Student: The target is an ester cyclase from Pseudomonadota: MDTPMGREHDKQVAREYFDAFIRGDRDWWQRNVRPDFRRHDPGLPYEVVGIEGLQHHHDVLLAGVPDLNLPIHDVMEDDGKVLVRLRFRGTHTGEFLGHAPTGGAIDVEVFDLFRLEGGQLVEHWAMVDSLSLLKQLGATSI

The starting minibinder is: MDEDEELFEEVEEMIEVMRLFARLARPNKEVRKSLKKQFGGYYEYVKQVPNKELQDEFREAYDELD

Backbone model:
């Protein structure tokens, strides 16, 4: 560790976030997420604040997409900010954000921007390919 | 009124985030191309926001992804 929380440490925390999120790993969240952590995601009808917000968000996503996986493609860091390019993948088999299950595949690009302080997650911006997601959720007309 | 102010604040946050994305992705042309594609969809909606200054700022930040 070349600095208190180092560039490599911040990237590692950001990488670990996705596996921890899928598992609903509250112990990992307690170590790595600030109590006032906030995820900014304008596509959600609820706020994601702290560990309880993360738990709710996990429960919503996994109810709709129980086989959710989040493969990481790129990780970029600068000065306590980490940008991650990944896929949101799975099968739409449960109700998801107001959409009845389609049984179809979901596979969309996501960019997650994390801000860390002291090696802990304090802020998170999500950008989802919303047009592709809406098509996959059955918003397509015939 | 209050709904317009919330909309403007959301666009301001998006502009700031987009500039951070551009900086972080500066050396990675493929990431910048993908970001530009995604933000391009938002640009069409931002053009309809009743605030010319924000429209111009969004366009300037969007062009930084080039």
């Amino acid at each position: 560790m070349d600095t208190p929380m180092g560039r490599e440490h911040d990237k590692q925390v950001a990488r670990e976030y996705f596996d921890a999120f899928i598992r609903g790993d509250r112990d990992w969240w307690q170590r790595n997420v600030r109590p006032d952590f906030r995820r900014h995601d304008p596509g959600l009808p609820y706020e994601v604040v702290g560990i309880e917000g993360l738990q709710h968000h996990h429960d919503v996503l996994l109810a709709g997409v129980p086989d959710l996986n989040l493969p990481i493609h790129d990780v970029m860091e600068d000065d306590g900010k980490v940008l991650v390019r990944l896929r949101f993948r799975g099968t739409h088999t449960g109700e998801f954000l107001g959409h009845a299950p389609t049984g179809g595949a979901i596979d969309v690009e996501v960019f997650d921007l994390f801000r860390l302080e002291g090696g802990q997650l304090v802020e998170h911006w999500a950008m989802v390919d919303s047009l592709s997601l809406l098509k996959q959720l059955g918003a397509t007309s015939i | 009124m209050d709904e317009d102010e919330e909309l403007f604040e959301e666009v301001e946050e998006m502009i700031e985030v987009m500039r951070l994305f551009a900086r972080l992705a500066r050396p990675n042309k493929e990431v910048r191309k993908s970001l530009k594609k995604q933000f391009g969809g938002y640009y069409e909606y931002v053009k309809q926001v009743p605030n010319k200054e924000l429209q111009d700022e969004f366009r300037e930040a969007y062009d930084e992804l080039d």

Tutor: All structures and binding outcomes here are computed predictions, not laboratory measurements.

Student: What does the binder replacement Gln38→Asn do?

Tutor: Gln38, on helix 2, hydrogen-bonds to target Glu109 and rests against Phe111, Met127 and Asp129. The replacement ranks worse. Asn keeps only the Met127 contact, probably because its amide has less reach.

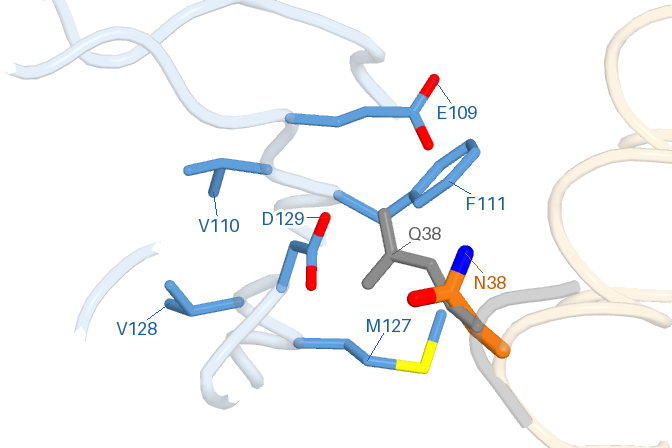
Gln38→Asn, with the old side chain gray, the new one orange, and target residues including Glu109 and Met127 blue. These views use one predicted model apiece and draw its polar contacts as dashes; the description keeps to bonds found in a majority of the models.

Student: What about Glu13→Leu with Phe21→His, on helix 1?

Tutor: Glu13 touches target Trp125, and Phe21 meets target Leu83, Leu113 and Met127. The modelled interaction gets weaker. Leu13 only grazes Trp125, and His21 loses Met127. A polar ring may suit this hydrophobic patch poorly, though either replacement could be responsible.

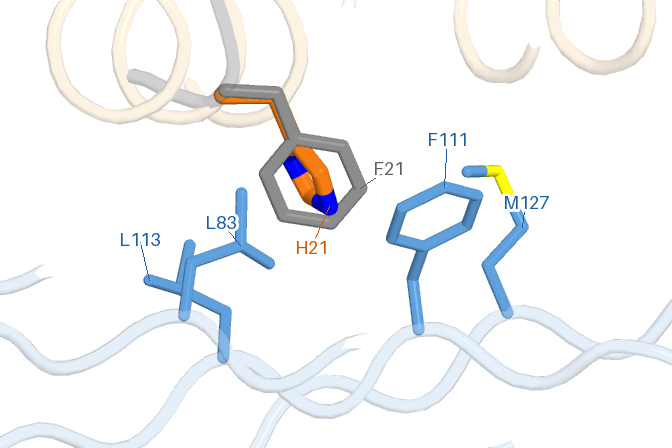
Phe21→His beside target Leu83, Leu113 and Met127.

Student: And Leu24→Phe?

Tutor: Leu24, on helix 1, lies against the target's strand residues Glu77, Asp78, Lys81 and Leu83. This design is less likely to bind, by the model. The ring has no reliable predicted placement, so crowding is only a guess.

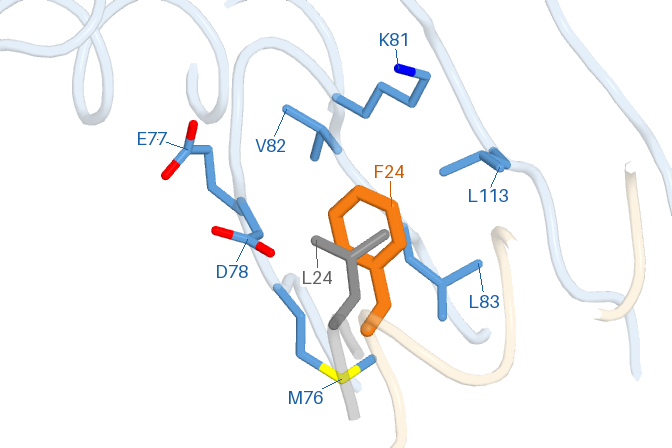
Leu24→Phe near target Glu77, Asp78, Lys81 and Leu83.

Student: How do Leu20→Gln and Leu35→Ser fare together?

Tutor: Leu20 touches target Lys81 and Leu113, and Leu35 target Phe111. The ranking hardly moves, so the start remains our reference, the best design so far. Those contacts persist and Gln20 adds a hydrogen bond to Lys81, perhaps offsetting lost hydrophobic surface.

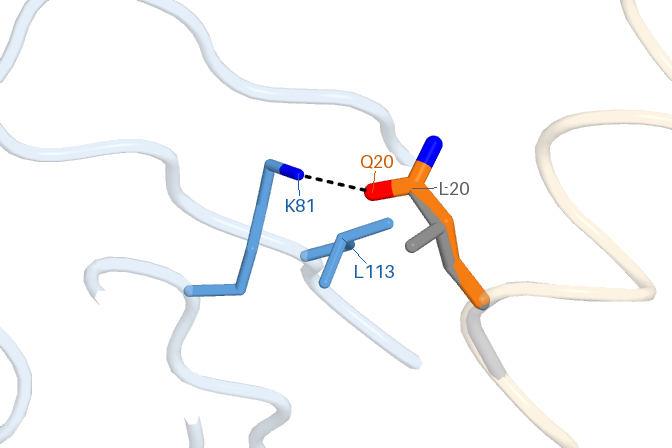
Leu20→Gln beside target Lys81 and Leu113.

Student: What happens with Gln38→Val, at the residue bonded to target Glu109?

Tutor: It ranks better and becomes the reference. Val gives up the hydrogen bond but nestles among target Glu109, Phe111, Met127, Val128 and Asp129. Elsewhere, binder Phe21 reaches target Trp125, binder Lys37 forms a salt bridge with Asp129, and binder Tyr42 hydrogen-bonds to Val128's backbone. A compact hydrophobic side chain may let the helix settle closer.

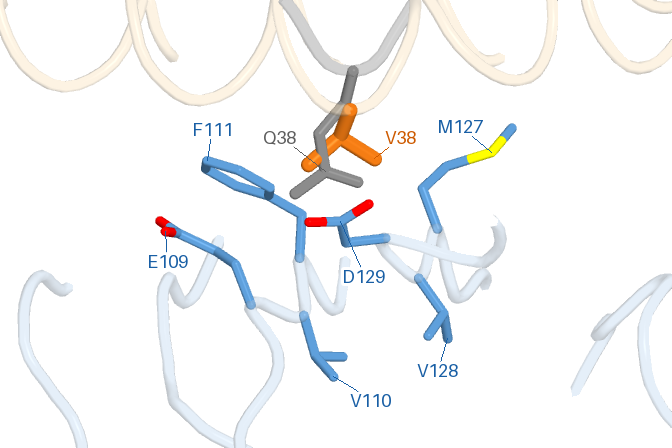
Gln38→Val among target Glu109, Phe111, Met127 and Asp129.

Student: And the step combining Leu24→Thr with Tyr42→Phe?

Tutor: Leu24 now touches target Glu77, Asp78 and Leu83, while Tyr42 has its backbone bond and meets target Met127. The pair is computed to be unfavorable. Thr24 touches only target Leu83 and Leu113, and Phe42 only Met127. The Lys37 salt bridge and Val38's contact with target Glu109 also go. Either the smaller threonine or the missing tyrosine hydroxyl might be the cause.

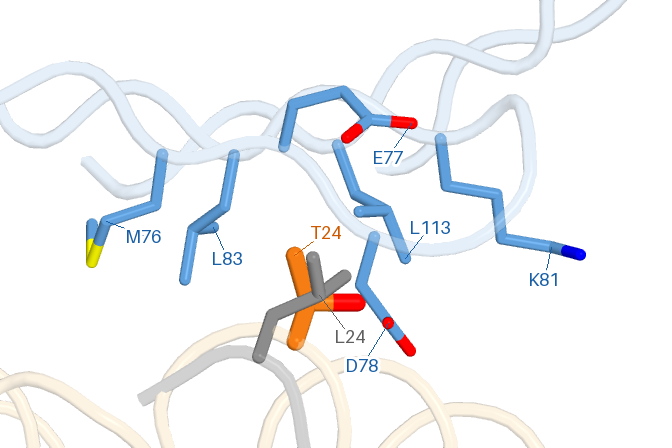
Leu24→Thr near target Asp78, Leu83 and Leu113.

Student: What comes of Phe21→Met with Ser34→Ala?

Tutor: Phe21 contacts target Leu83, Phe111, Leu113, Trp125 and Met127; Ser34 hydrogen-bonds to target Glu109 and touches Phe111. The result is far superior by the score, and both replacements carry forward. Met21 keeps all those neighbors except Trp125, while Ala34 loses the bond and sits against target Arg85 and Phe111. Flexible methionine may fit better and alanine favors helices, but their contributions cannot be separated.

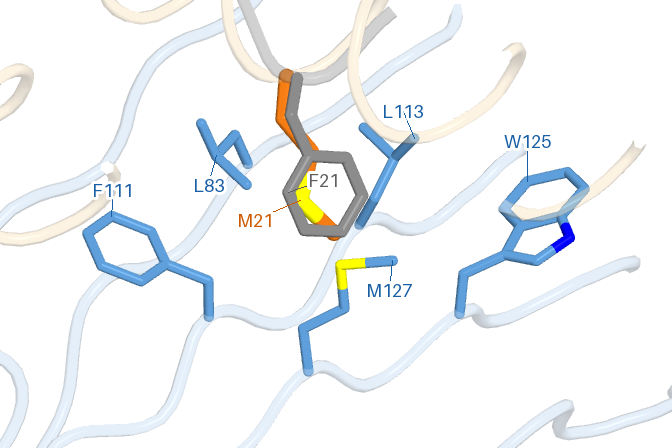
Phe21→Met among target Leu83, Phe111, Leu113 and Met127.

Student: What does Glu13→Asn do?

Tutor: In this reference, Glu13 just brushes target His40 and Trp125. The ranking is about the same, and the reference stands. Asn makes no lasting contact, but there was probably little to lose.

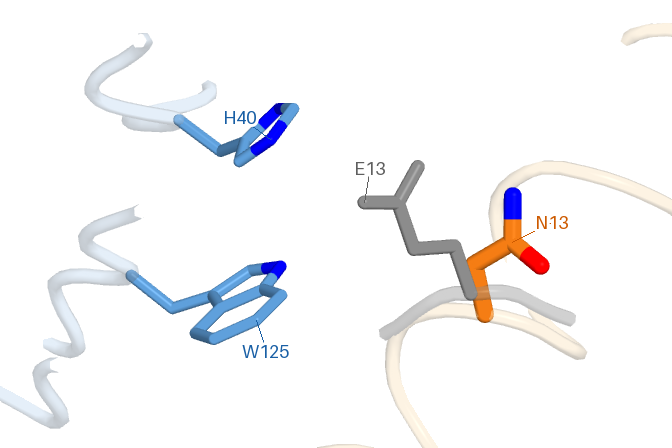
Glu13→Asn near target His40 and Trp125.

Student: How about Asp2→Thr with Phe39→Tyr?

Tutor: Asp2, in a loop, has no stable target partner; Phe39, on helix 2, touches target Met127. The modelled interaction gets stronger, making this the reference. Thr2 remains unengaged and Tyr39 still touches Met127. Binder Leu24 gains target Lys81, while binder Met18 loses Met127. These contacts do not explain the gain.

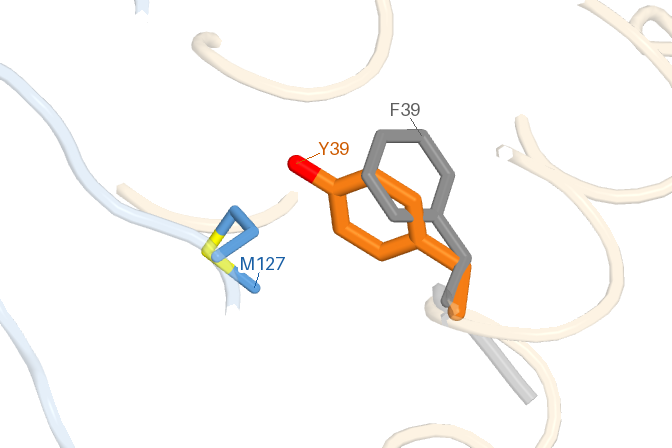
Phe39→Tyr beside target Met127.

Student: And Val17→Gly?

Tutor: Val17, on helix 1, leans on target Trp125. The replacement is computed to be roughly neutral and is not kept. Gly only skims Trp125 and target Leu113. New contacts, such as binder Glu16 with Trp125, may balance losses that include binder Glu13's hydrogen bond to that ring.

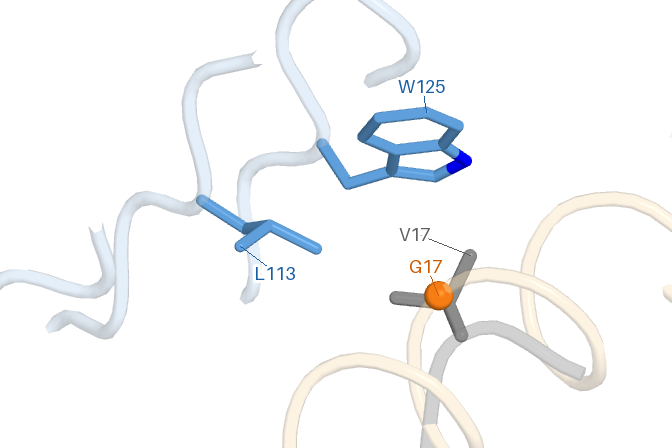
Val17→Gly near target Leu113 and Trp125.

Student: What about Glu13→Asn on the present reference?

Tutor: Here Glu13 hydrogen-bonds to target Trp125. The design again ranks about level and is set aside. Asn holds no steady contact, which suggests the bond is dispensable.

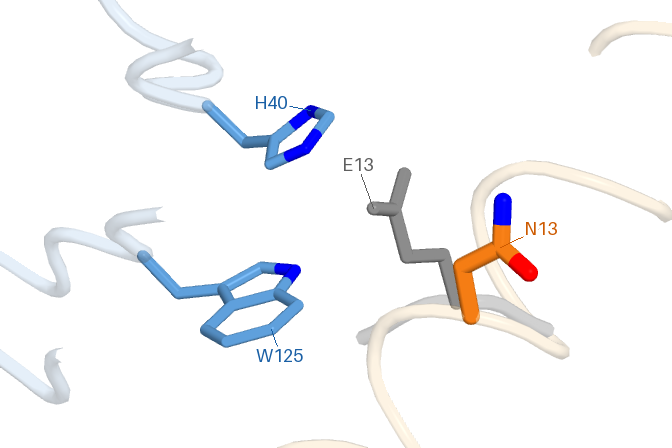
Glu13→Asn with target His40 and Trp125.

Student: What follows from Lys37→His with Tyr42→Phe?

Tutor: Lys37 pairs with target Asp129 and hydrogen-bonds to Ser132; Tyr42 touches target Pro42 and Met127 and bonds to Val128's backbone. By the model, binding is about as likely, so the reference stays. His37 hydrogen-bonds to Asp129, perhaps standing in for the salt bridge, and Phe42 retains only Met127.

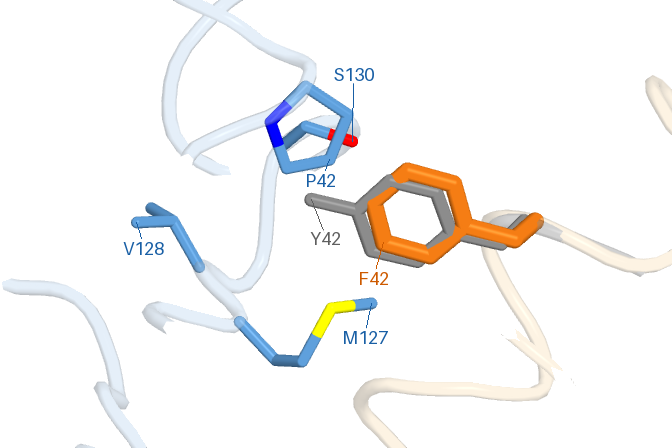
Tyr42→Phe near target Pro42, Met127 and Val128.

Student: And Glu13→Asn together with Val38→Lys?

Tutor: Glu13 bonds to target Trp125, and Val38 sits among target Glu109, Phe111, Met127, Val128 and Asp129. This step ranks far worse. Asn13 is disengaged. Lys38 bonds to Val128's backbone but loses Glu109 and Phe111, and the binder's Lys37 salt bridge disappears. Since Glu13→Asn alone changes little, the likely cause is a long, charged side chain where valine fits snugly.

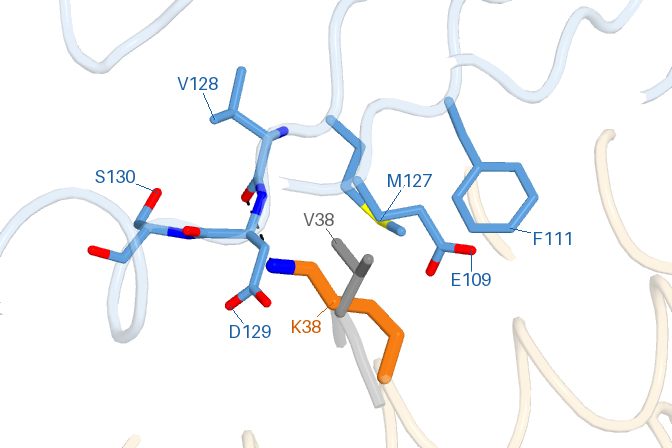
Val38→Lys among target Glu109, Phe111, Val128 and Asp129.

Student: What does Tyr42→Phe do alone?

Tutor: Tyr42 offers its ring to target Pro42 and Met127 and a hydrogen bond to Val128. The modelled interaction is essentially unchanged, and tyrosine stays. Phe keeps both ring contacts, so the hydroxyl seems optional. That points to Leu24→Thr as the earlier liability, although the reference differs.

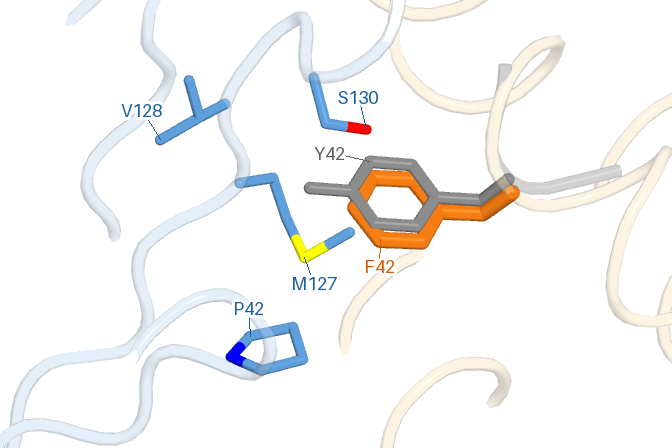
Tyr42→Phe beside target Pro42, Met127 and Val128.

Student: How do Val38→Phe and Tyr39→Met fare?

Tutor: Val38 occupies its site around target Phe111 and Met127, and Tyr39 also touches Met127. The pair is inferior by the score. Phe38 keeps valine's partners, but Met39 has no persistent contact. Binder Val31 and Ala34 lose Phe111, and the Lys37 salt bridge breaks. The bulky ring may displace helix 2, though losing Tyr39 could also matter.

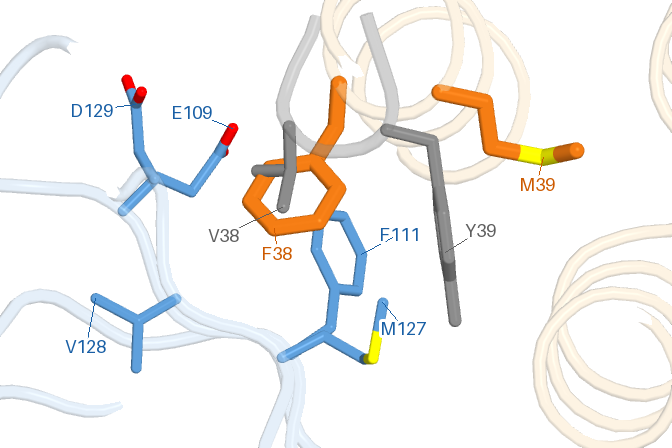
Val38→Phe and Tyr39→Met near target Phe111, Met127 and Asp129.

Student: And Leu20→Ile with Tyr42→Phe?

Tutor: Leu20 touches target Leu113, and Tyr42 target Pro42, Met127 and Val128. This ranks about the same and is not adopted. Ile20 keeps Leu113 and gains target Lys81 as binder Leu24 loses it, while Phe42 drops only the backbone bond. Similar side chains apparently serve equally well.

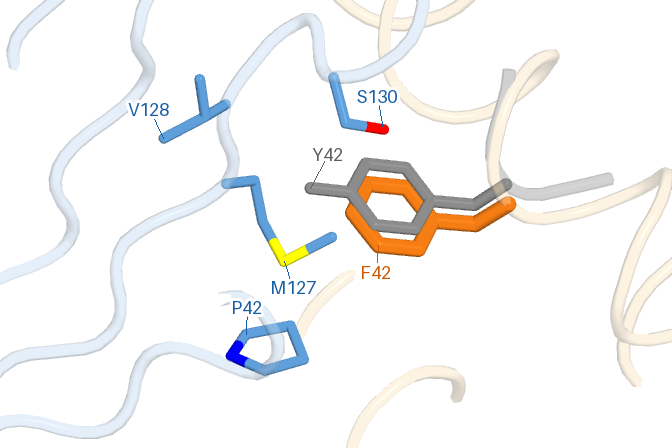
Tyr42→Phe with target Pro42, Met127 and Val128.

Student: Which design is best overall, and what does this target want?

Tutor: The best carries Asp2→Thr, Phe21→Met, Ser34→Ala, Gln38→Val and Phe39→Tyr, and ranks far better than the start: MTEDEELFEEVEEMIEVMRLMARLARPNKEVRKALKKVYGGYYEYVKQVPNKELQDEFREAYDELD

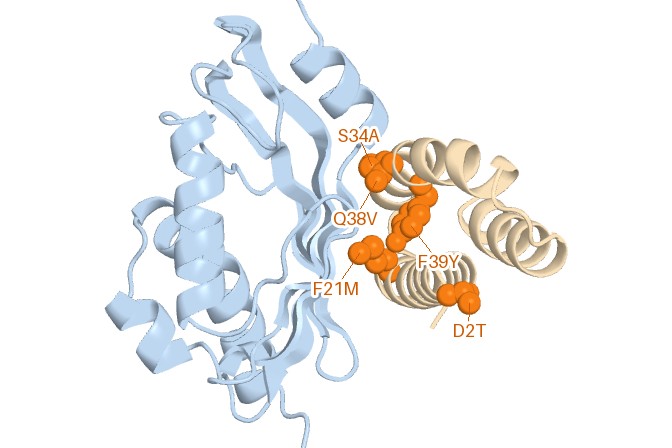
The final complex, with the target pale blue, the binder pale orange, and side chains differing from the start as orange spheres.

Tutor: The predictions favor well-fitted hydrophobic side chains over the target's strand residues Leu83, Phe111, Leu113 and Met127. The clearest case is compact valine at binder position 38. They also favor keeping Leu24, and flexible Met21 with small Ala34, supported only as a pair. Aromatic Tyr39 lies against Met127, though its gain comes jointly with Thr2.

Binder positions 13, 17, 20, 35, 37 and 42 tolerate some change, and the hydrogen bonds from 13 and 42 appear expendable. The predictions argue against Asn or Lys at 38 and Phe at 24, and less certainly against Thr24, His21 and Phe38, each seen only alongside another replacement.